# Engineering a minibinder against a Dokdonia tetratricopeptide repeat protein

The target is a tetratricopeptide repeat-containing protein from Dokdonia.

Target sequence: MEKLNEEDISKLKNAIKLQKNDSDEEALSILWDLYKRNSENGKVIGLLGLILAKTGQRAKAIPYLEKAITISPRNELVSMSLYISYAEIEKHDITFNVIFEYLKLYPADLYLITLEELLEGLLEGYGTTYKDKIIFYAIKNEVPIPVELQ

Starting binder sequence: SRSVAGILMSGPSSERESIEKILVDAFYYITDPEAKRALARLLASGDLASREEAERLIEEAWRGFLDAYEKSID

Computed backbone of the complex, before any changes:
């Protein structure tokens, strides 16, 4: 994983601070500069993708989020942002693949509640094509299975 | 009930559906498990927050999401 020098770590944290204060354009300006100098750093790429996704540019965010998850596959926050972004652009098969590929390698933490919601979705007829995988990863992560699905 | 033509010619979403979309986004940004479950239960119940409350929630959730991301930098 490409490491940031101390100055660039400080700039990355400043971009986060700016984004918390709704200074989107200034935060993105810092991030684009960091990206040009650190094009293989997963933290820079991930934050860039996260902010693009939050500010309504989910289709544009996806290539950056995919690159970030390739570099740092254990980052559940990036995986979840990628999941939401694909869902919003209605690429449902890819959306399910995002969460399943993560859970194949890593335990759910934030995804625990997502698994609970996917199980409830099955009861409503949502995601039935993926029923077996949803149940498999729910069991693997000790998420209770509704009686109606047993 | 509204005609198919009327539905096609009018704006797409109700105020309720607009609030639901904000809350779903907030759900994914929330990092605290109890808060995440509470929002999921709210959505399931149909007793939705006002638009103003939903907008405050997503911004609070987003700030918490960024806090969690920042911890991963160090």
């Amino acid at each position: 994983m490409e490491k940031l020098n101390e100055e660039d770590i400080s700039k990355l944290k400043n971009a986060i601070k700016l984004q918390k204060n709704d200074s989107d354009e200034e935060a993105l300006s810092i991030l684009w500069d960091l990206y040009k100098r650190n094009s293989e750093n997963g933290k820079v790429i991930g934050l860039l993708g996260l902010i693009l996704a939050k500010t309504g540019q989910r289709a544009k965010a996806i290539p950056y989020l995919e690159k970030a998850i390739t570099i740092s596959p254990r980052n559940e926050l990036v995986s979840m942002s990628l999941y939401i972004s694909y869902a919003e652009i209605e690429k449902h098969d890819i959306t399910f693949n995002v969460i399943f590929e993560y859970l194949k390698l890593y335990p759910a933490d934030l995804y625990l509640i997502t698994l609970e919601e996917l199980l409830e979705g099955l009861l409503e007829g949502y995601g039935t094509t993926y029923k077996d995988k949803i149940i498999f990863y729910a069991i693997k992560n000790e998420v209770p299975i509704p009686v109606e699905l047993q | 009930s509204r005609s198919v033509a009327g539905i096609l010619m009018s704006g797409p979403s109700s105020e309720r559906e607009s609030i639901e979309k904000i809350l779903v986004d907030a759900f994914y940004y929330i990092t605290d498990p109890e808060a995440k479950r509470a929002l999921a239960r709210l959505l399931a119940s149909g007793d939705l927050a006002s638009r103003e409350e939903a907008e405050r929630l997503i911004e609070e959730a987003w700030r918490g999401f960024l806090d969690a991301y920042e911890k991963s930098i160090d």

All structures and effects described here come from computation, not from experiment.

## 1. W62→Q

With the starting binder as the template, W62→Q lowers predicted affinity. In binder helix 4, W62 lies against target Q19, L50, I51 and K54, whereas glutamine reaches only K54. The salt bridge from binder E59 to target K54 also disappears. A smaller, polar side chain probably cannot cover this partly hydrophobic patch as the indole ring does.

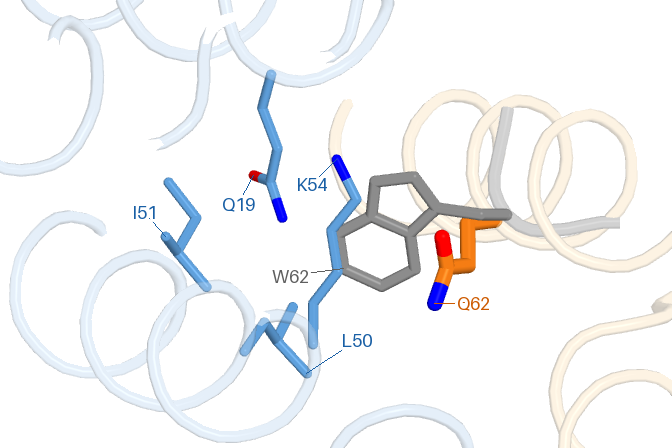
W62→Q, with the old side chain in gray, the new one in orange, and target Q19, L50, I51 and K54 in blue. Dashes in these pictures mark polar contacts in a single prediction; some don't hold up in repeat predictions, and the text doesn't count them.

## 2. Y69→R

The modelled interface deteriorates sharply with Y69→R. This helix 4 tyrosine nestles among target K43, G46, L47, L50 and L77 and hydrogen-bonds to the backbone of K43 and L47. The mutant cannot be placed reliably on the target, suggesting that a flexible, charged side chain is a poor substitute for the ring and its hydroxyl.

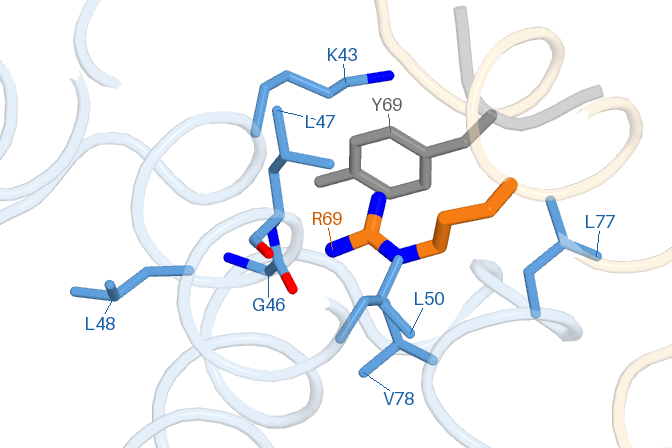
Y69→R, overlaid on the template's pose, among target K43, G46, L47, L50 and L77.

## 3. Y28→F + Y29→T + R37→I + E70→D

The mutant Y28→F + Y29→T + R37→I + E70→D underperforms badly in silico. In the template, Y28 covers target M80, Y83, I84 and T114, Y29 hydrogen-bonds to target R58, and R37 and E70 pair with target E116 and K20, respectively. No dependable complex emerges, and the loss cannot be assigned to any one change.

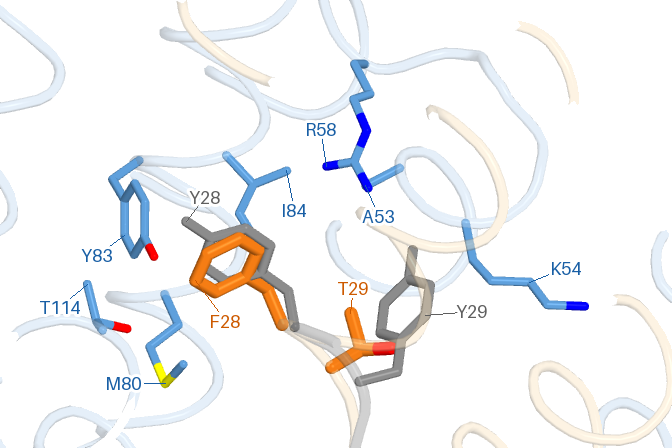
Y28→F and Y29→T near target K54, R58, M80, Y83 and I84.

## 4. D67→E

D67→E leaves predicted affinity about level, and the template stands. Either acid forms a salt bridge from helix 4 to target K20, so this pairing appears to tolerate an extra methylene group.

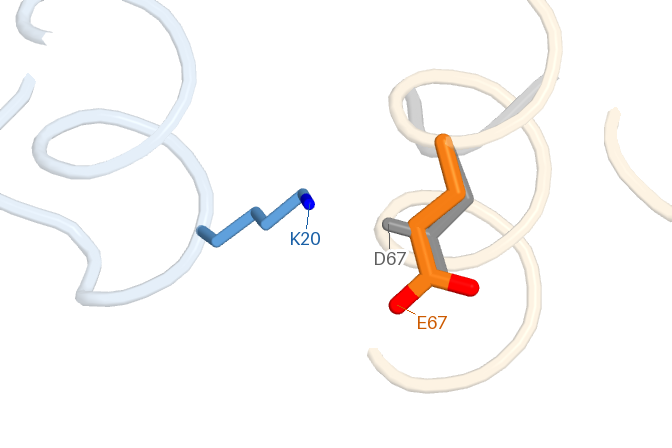
D67→E beside target K20.

## 5. G6→A

G6→A makes little difference in silico and is not kept. The helix 1 glycine has no stable contact with the target, and the added methyl group only grazes target E124, probably burying too little surface to matter.

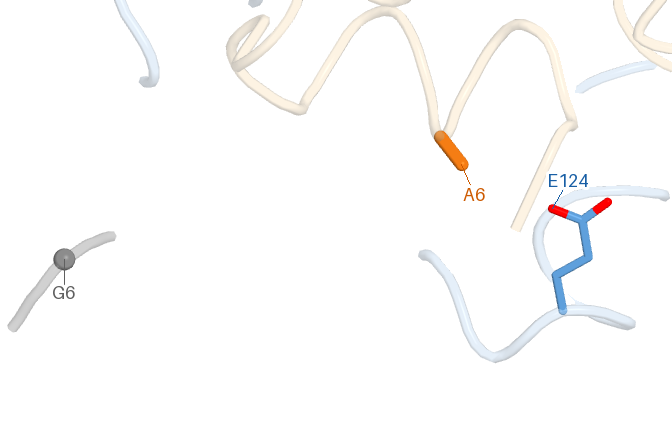
G6→A near target E124, with the template overlaid on the mutant's pose.

## 6. F27→P + Y29→F + F65→N + D67→Q

Together, F27→P + Y29→F + F65→N + D67→Q are predicted to impair binding severely. Binder position 27 leaves target I113 and E117, and position 29 leaves target K54 and R58. Position 65 keeps target L77 but loses L50, while position 67 gives up its salt bridge. Proline may distort helix 2, and asparagine offers little hydrophobic surface, but neither effect is isolated.

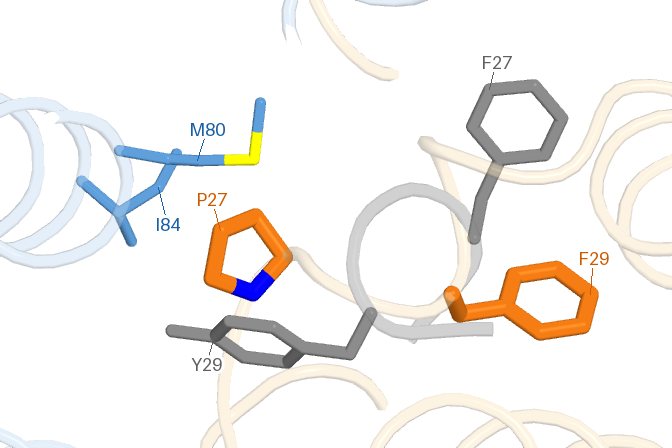
F27→P and Y29→F near target M80 and I84, with the template overlaid on the mutant's pose.

## 7. Y69→G

With Y69→G, the binder is far less likely to bind, by the model. Glycine removes the whole side chain that sits against target L47, L50 and L77, and no convincing bound arrangement remains. Together with the arginine mutant, this suggests that the site depends on tyrosine's shape and chemistry.

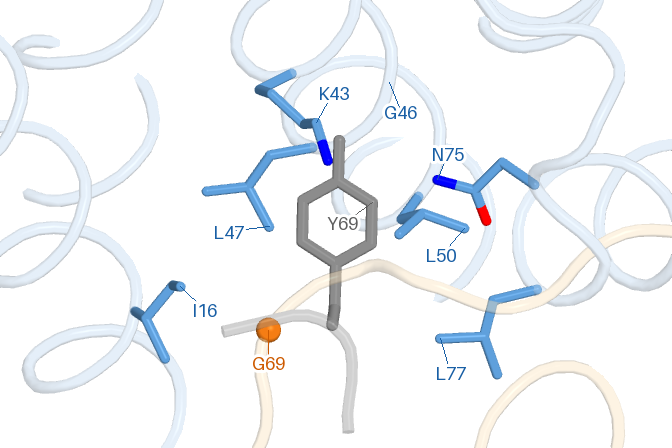
Y69→G, overlaid on the template's pose, among target K43, L47, L50 and L77.

## 8. Y29→W + E59→L + Y69→N + D74→I

Predicted affinity falls steeply with Y29→W + E59→L + Y69→N + D74→I. The changes remove the acids that pair binder positions 59 and 74 with target K54 and K13, along with both tyrosines, and the mutant's placement is uncertain. Given the earlier single changes, losing Y69 may be explanation enough.

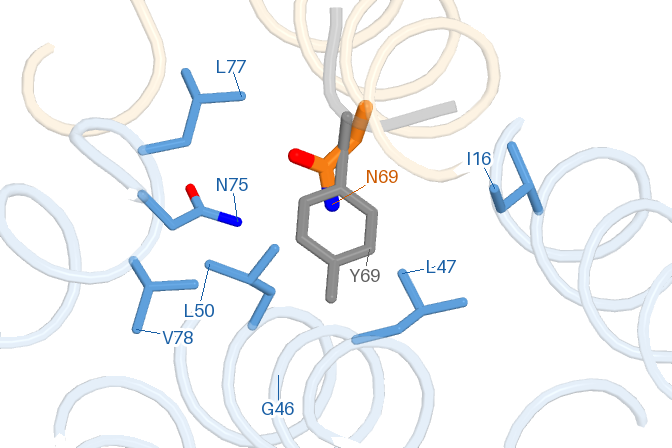
Y69→N, overlaid on the template's pose, near target G46, L47, L50 and L77.

## 9. R63→E

R63→E performs much like the template in silico and is set aside. Both side chains rest against target K20 from helix 4. Although glutamate could attract this lysine, no salt bridge appears, and charge here seems to matter little.

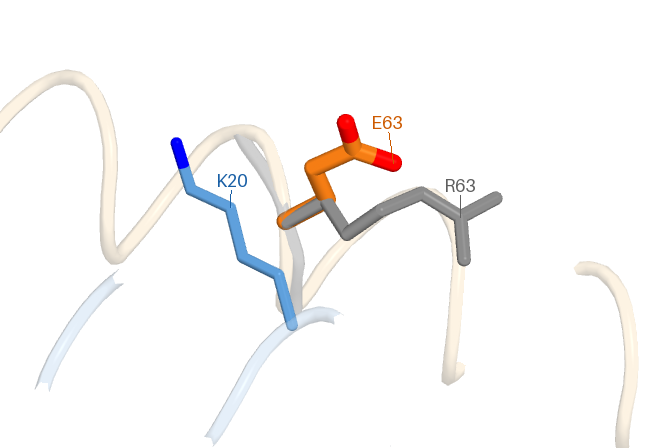
R63→E beside target K20.

## 10. S1→G + S10→T + Y28→L + I73→T

The modelled interface improves with S1→G + S10→T + Y28→L + I73→T, and this mutant becomes the template. Binder loop residue T10 now meets target Y126, and neighboring M9 reaches target G127. In helix 2, L28 keeps target Y83 and I84 but releases T114 and M80, the latter now met by binder F65. Binder G1 has no stable contact, and position 73 trades target L12 for a brush with N75.

The new packing may outweigh the salt bridges lost by binder E70 and D74, though no single change can be credited.

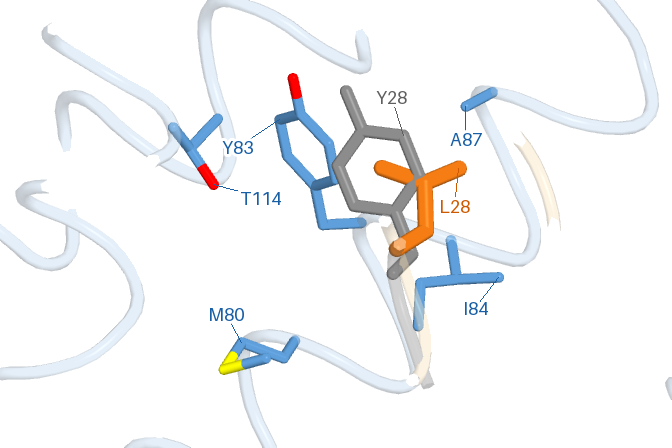
Y28→L among target M80, Y83, I84, A87 and T114.

## 11. D74→Q

D74→Q has no clear effect on predicted binding and is not adopted. The terminal aspartate lies against target S72, while glutamine only skims target M1 and K43. Binder Y69 loses its hydrogen bonds to the target backbone, perhaps offset by a new salt bridge from binder E70 to target K43.

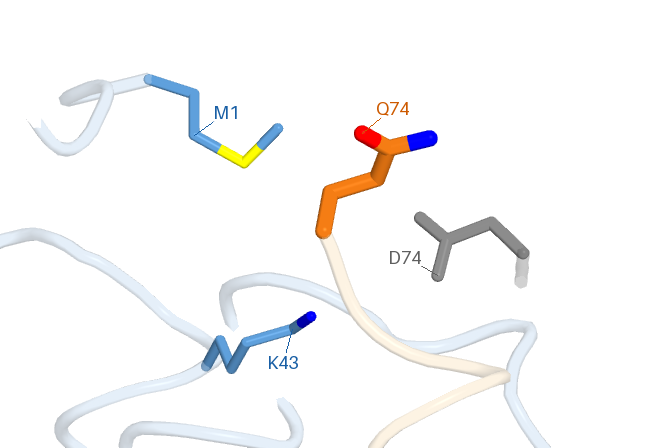
D74→Q near target M1 and K43, with the template overlaid on the mutant's pose.

## 12. Y29→E

Y29→E is predicted to impair binding greatly. In this template, Y29 on helix 2 leans on target I84 and hydrogen-bonds to target E88. Glutamate makes only glancing contacts, and binder F65 loses target M80 and I84. Lost aromatic packing is a likely cause, possibly compounded by repulsion from E88.

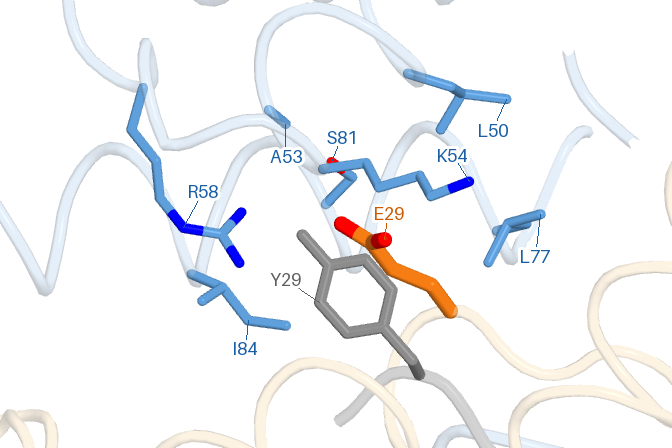
Y29→E among target L50, K54, L77 and I84.

## 13. T10→F

The T10→F mutant underperforms in silico. Phenylalanine still meets target Y126, but binder S3, V4 and M9 lose contacts with target E120, E117 and G127, respectively. The bulkier ring may push the binder's N-terminal segment out of position.

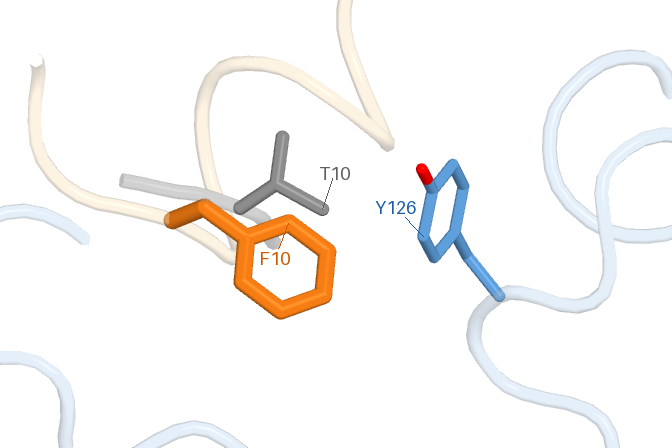
T10→F beside target Y126.

## 14. V24→A

Predicted affinity rises with V24→A, which is carried into the template. Neither side chain makes a lasting target contact, but nearby binder F27 gains packing against target T114. The effect seems indirect: alanine is small and favors helices, and may let helix 2 settle more closely.

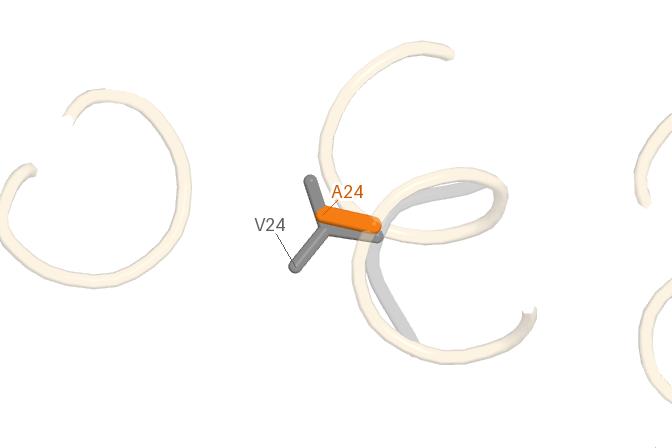
V24→A, with no target residue near enough to draw.

## 15. R2→K

R2→K makes binding less likely, by the model. Both side chains only brush target E124 from the N-terminal loop. Binder F27 loses target T114, and binder Y69 loses its hydrogen bonds, although mutant 11 tolerates the latter loss. The contacts offer no clear explanation.

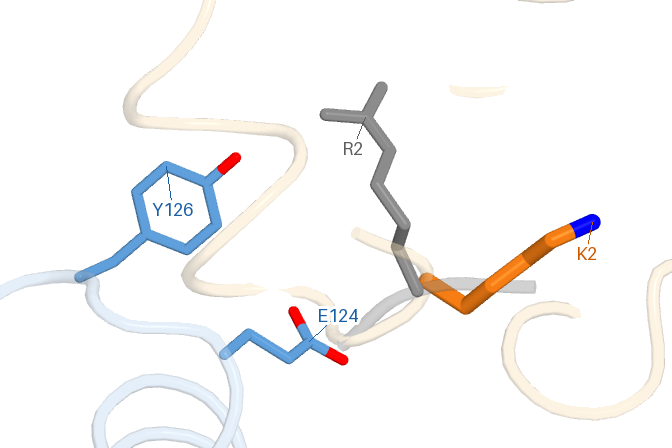
R2→K near target E124 and Y126.

## 16. V4→S + L8→R + F65→L + A68→G

With V4→S + L8→R + F65→L + A68→G, the modelled interface deteriorates drastically. In the template, the backbones of V4 and L8 tie helix 1 to target E117 and H92, while F65 spans target L50, L77, M80 and I84. The mutant has no reliable placement. Leucine may underfill that patch and glycine may loosen helix 4, but the helix 1 changes could also be responsible.

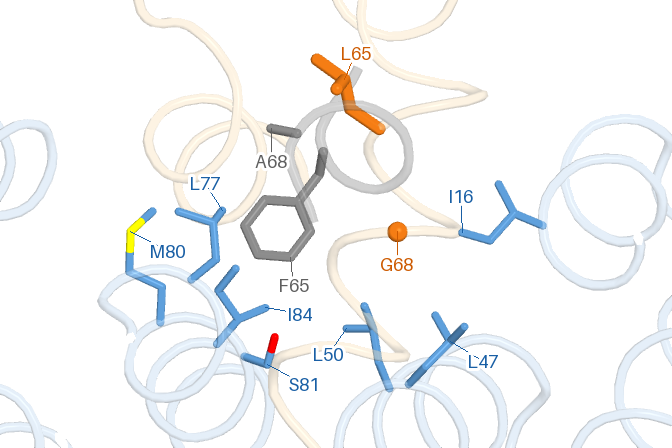
F65→L and A68→G, overlaid on the template's pose, near target L50, L77, M80 and I84.

## 17. K36→R + R63→Y + L66→F + S72→R

The combination K36→R + R63→Y + L66→F + S72→R underperforms by a wide margin in silico. Template K36 touches target I113, R63 and L66 flank target K20, and binder S72 hydrogen-bonds to target K43 and N75. Bulkier replacements may crowd these sites, but without a trustworthy complex the cause remains open.

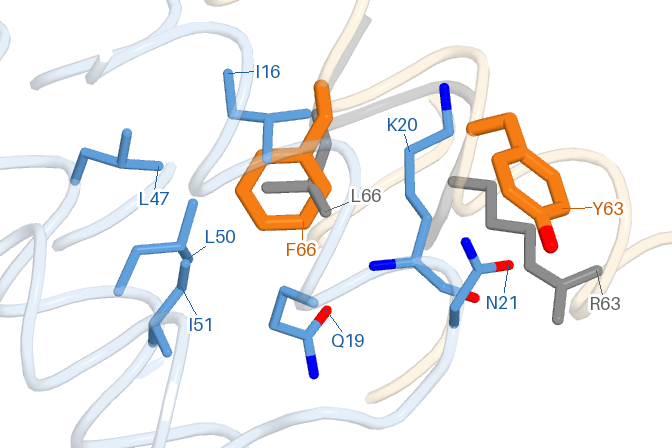
L66→F and R63→Y, overlaid on the template's pose, near target I16, Q19 and K20.

## 18. K36→W + R37→L + Y69→N + S72→Y

For K36→W + R37→L + Y69→N + S72→Y, predicted affinity falls sharply. Leucine cannot reproduce the salt bridge from R37 on helix 3 to target E116, and no well-defined binding mode emerges. Losing Y69 is again a plausible cause, though the other changes may contribute.

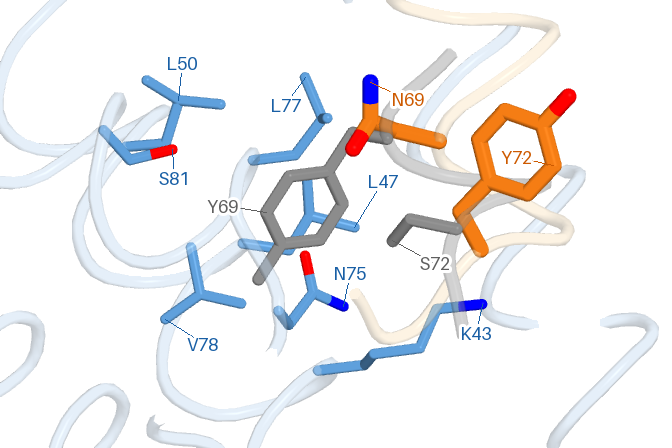
Y69→N and S72→Y, overlaid on the template's pose, near target K43, L47, N75 and L77.

## 19. I30→V

I30→V leaves the modelled interface essentially unchanged, so the template is retained. Either residue only grazes target L110 from a binder loop, which probably makes the missing carbon unimportant.

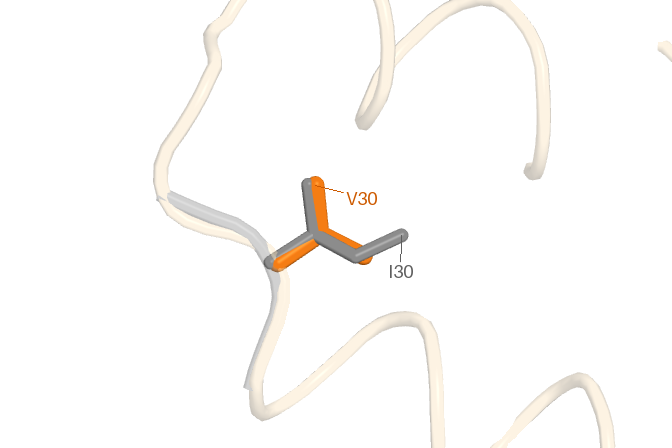
I30→V, with no target residue within drawing distance.

## The final design and what the target favors

The best design is mutant 14, carrying S1→G + S10→T + V24→A + Y28→L + I73→T. It far outperforms the starting binder in silico, and its interface is predicted with confidence.

Final binder sequence: GRSVAGILMTGPSSERESIEKILADAFLYITDPEAKRALARLLASGDLASREEAERLIEEAWRGFLDAYEKSTD

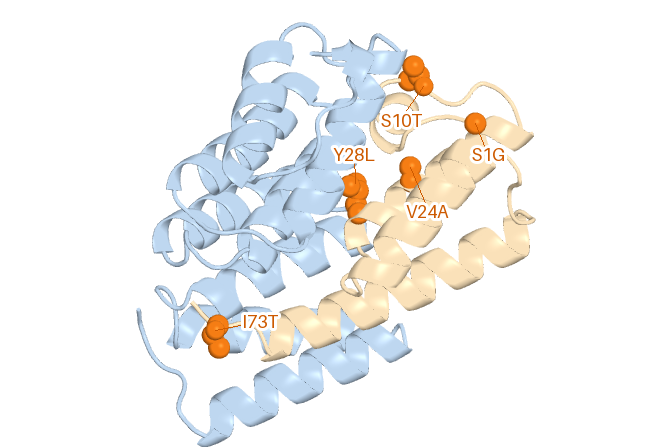
The final complex, with the target in pale blue, the binder in pale orange, and side chains that differ from the start as orange spheres.

The predictions favor aromatic side chains that combine packing with hydrogen bonding. Single changes give the clearest support for binder Y69 against target K43, L47 and L77, binder Y29 against target I84 and E88, and binder W62 against target Q19, L50 and I51. Binder F27 and F65 add hydrophobic coverage, and R37 and E59 complement target E116 and K54, although these are tested only in combinations. At binder position 67, either acid suits target K20.

Elsewhere the predictions favor modest size: alanine over valine at binder position 24, and threonine over phenylalanine at 10, with leucine accommodated at 28. They also prefer arginine to lysine at 2, for unclear reasons, and tolerate the single changes tried at 6, 30, 63 and 74. Above all, they argue against replacing the aromatic anchors with small, charged or amide side chains.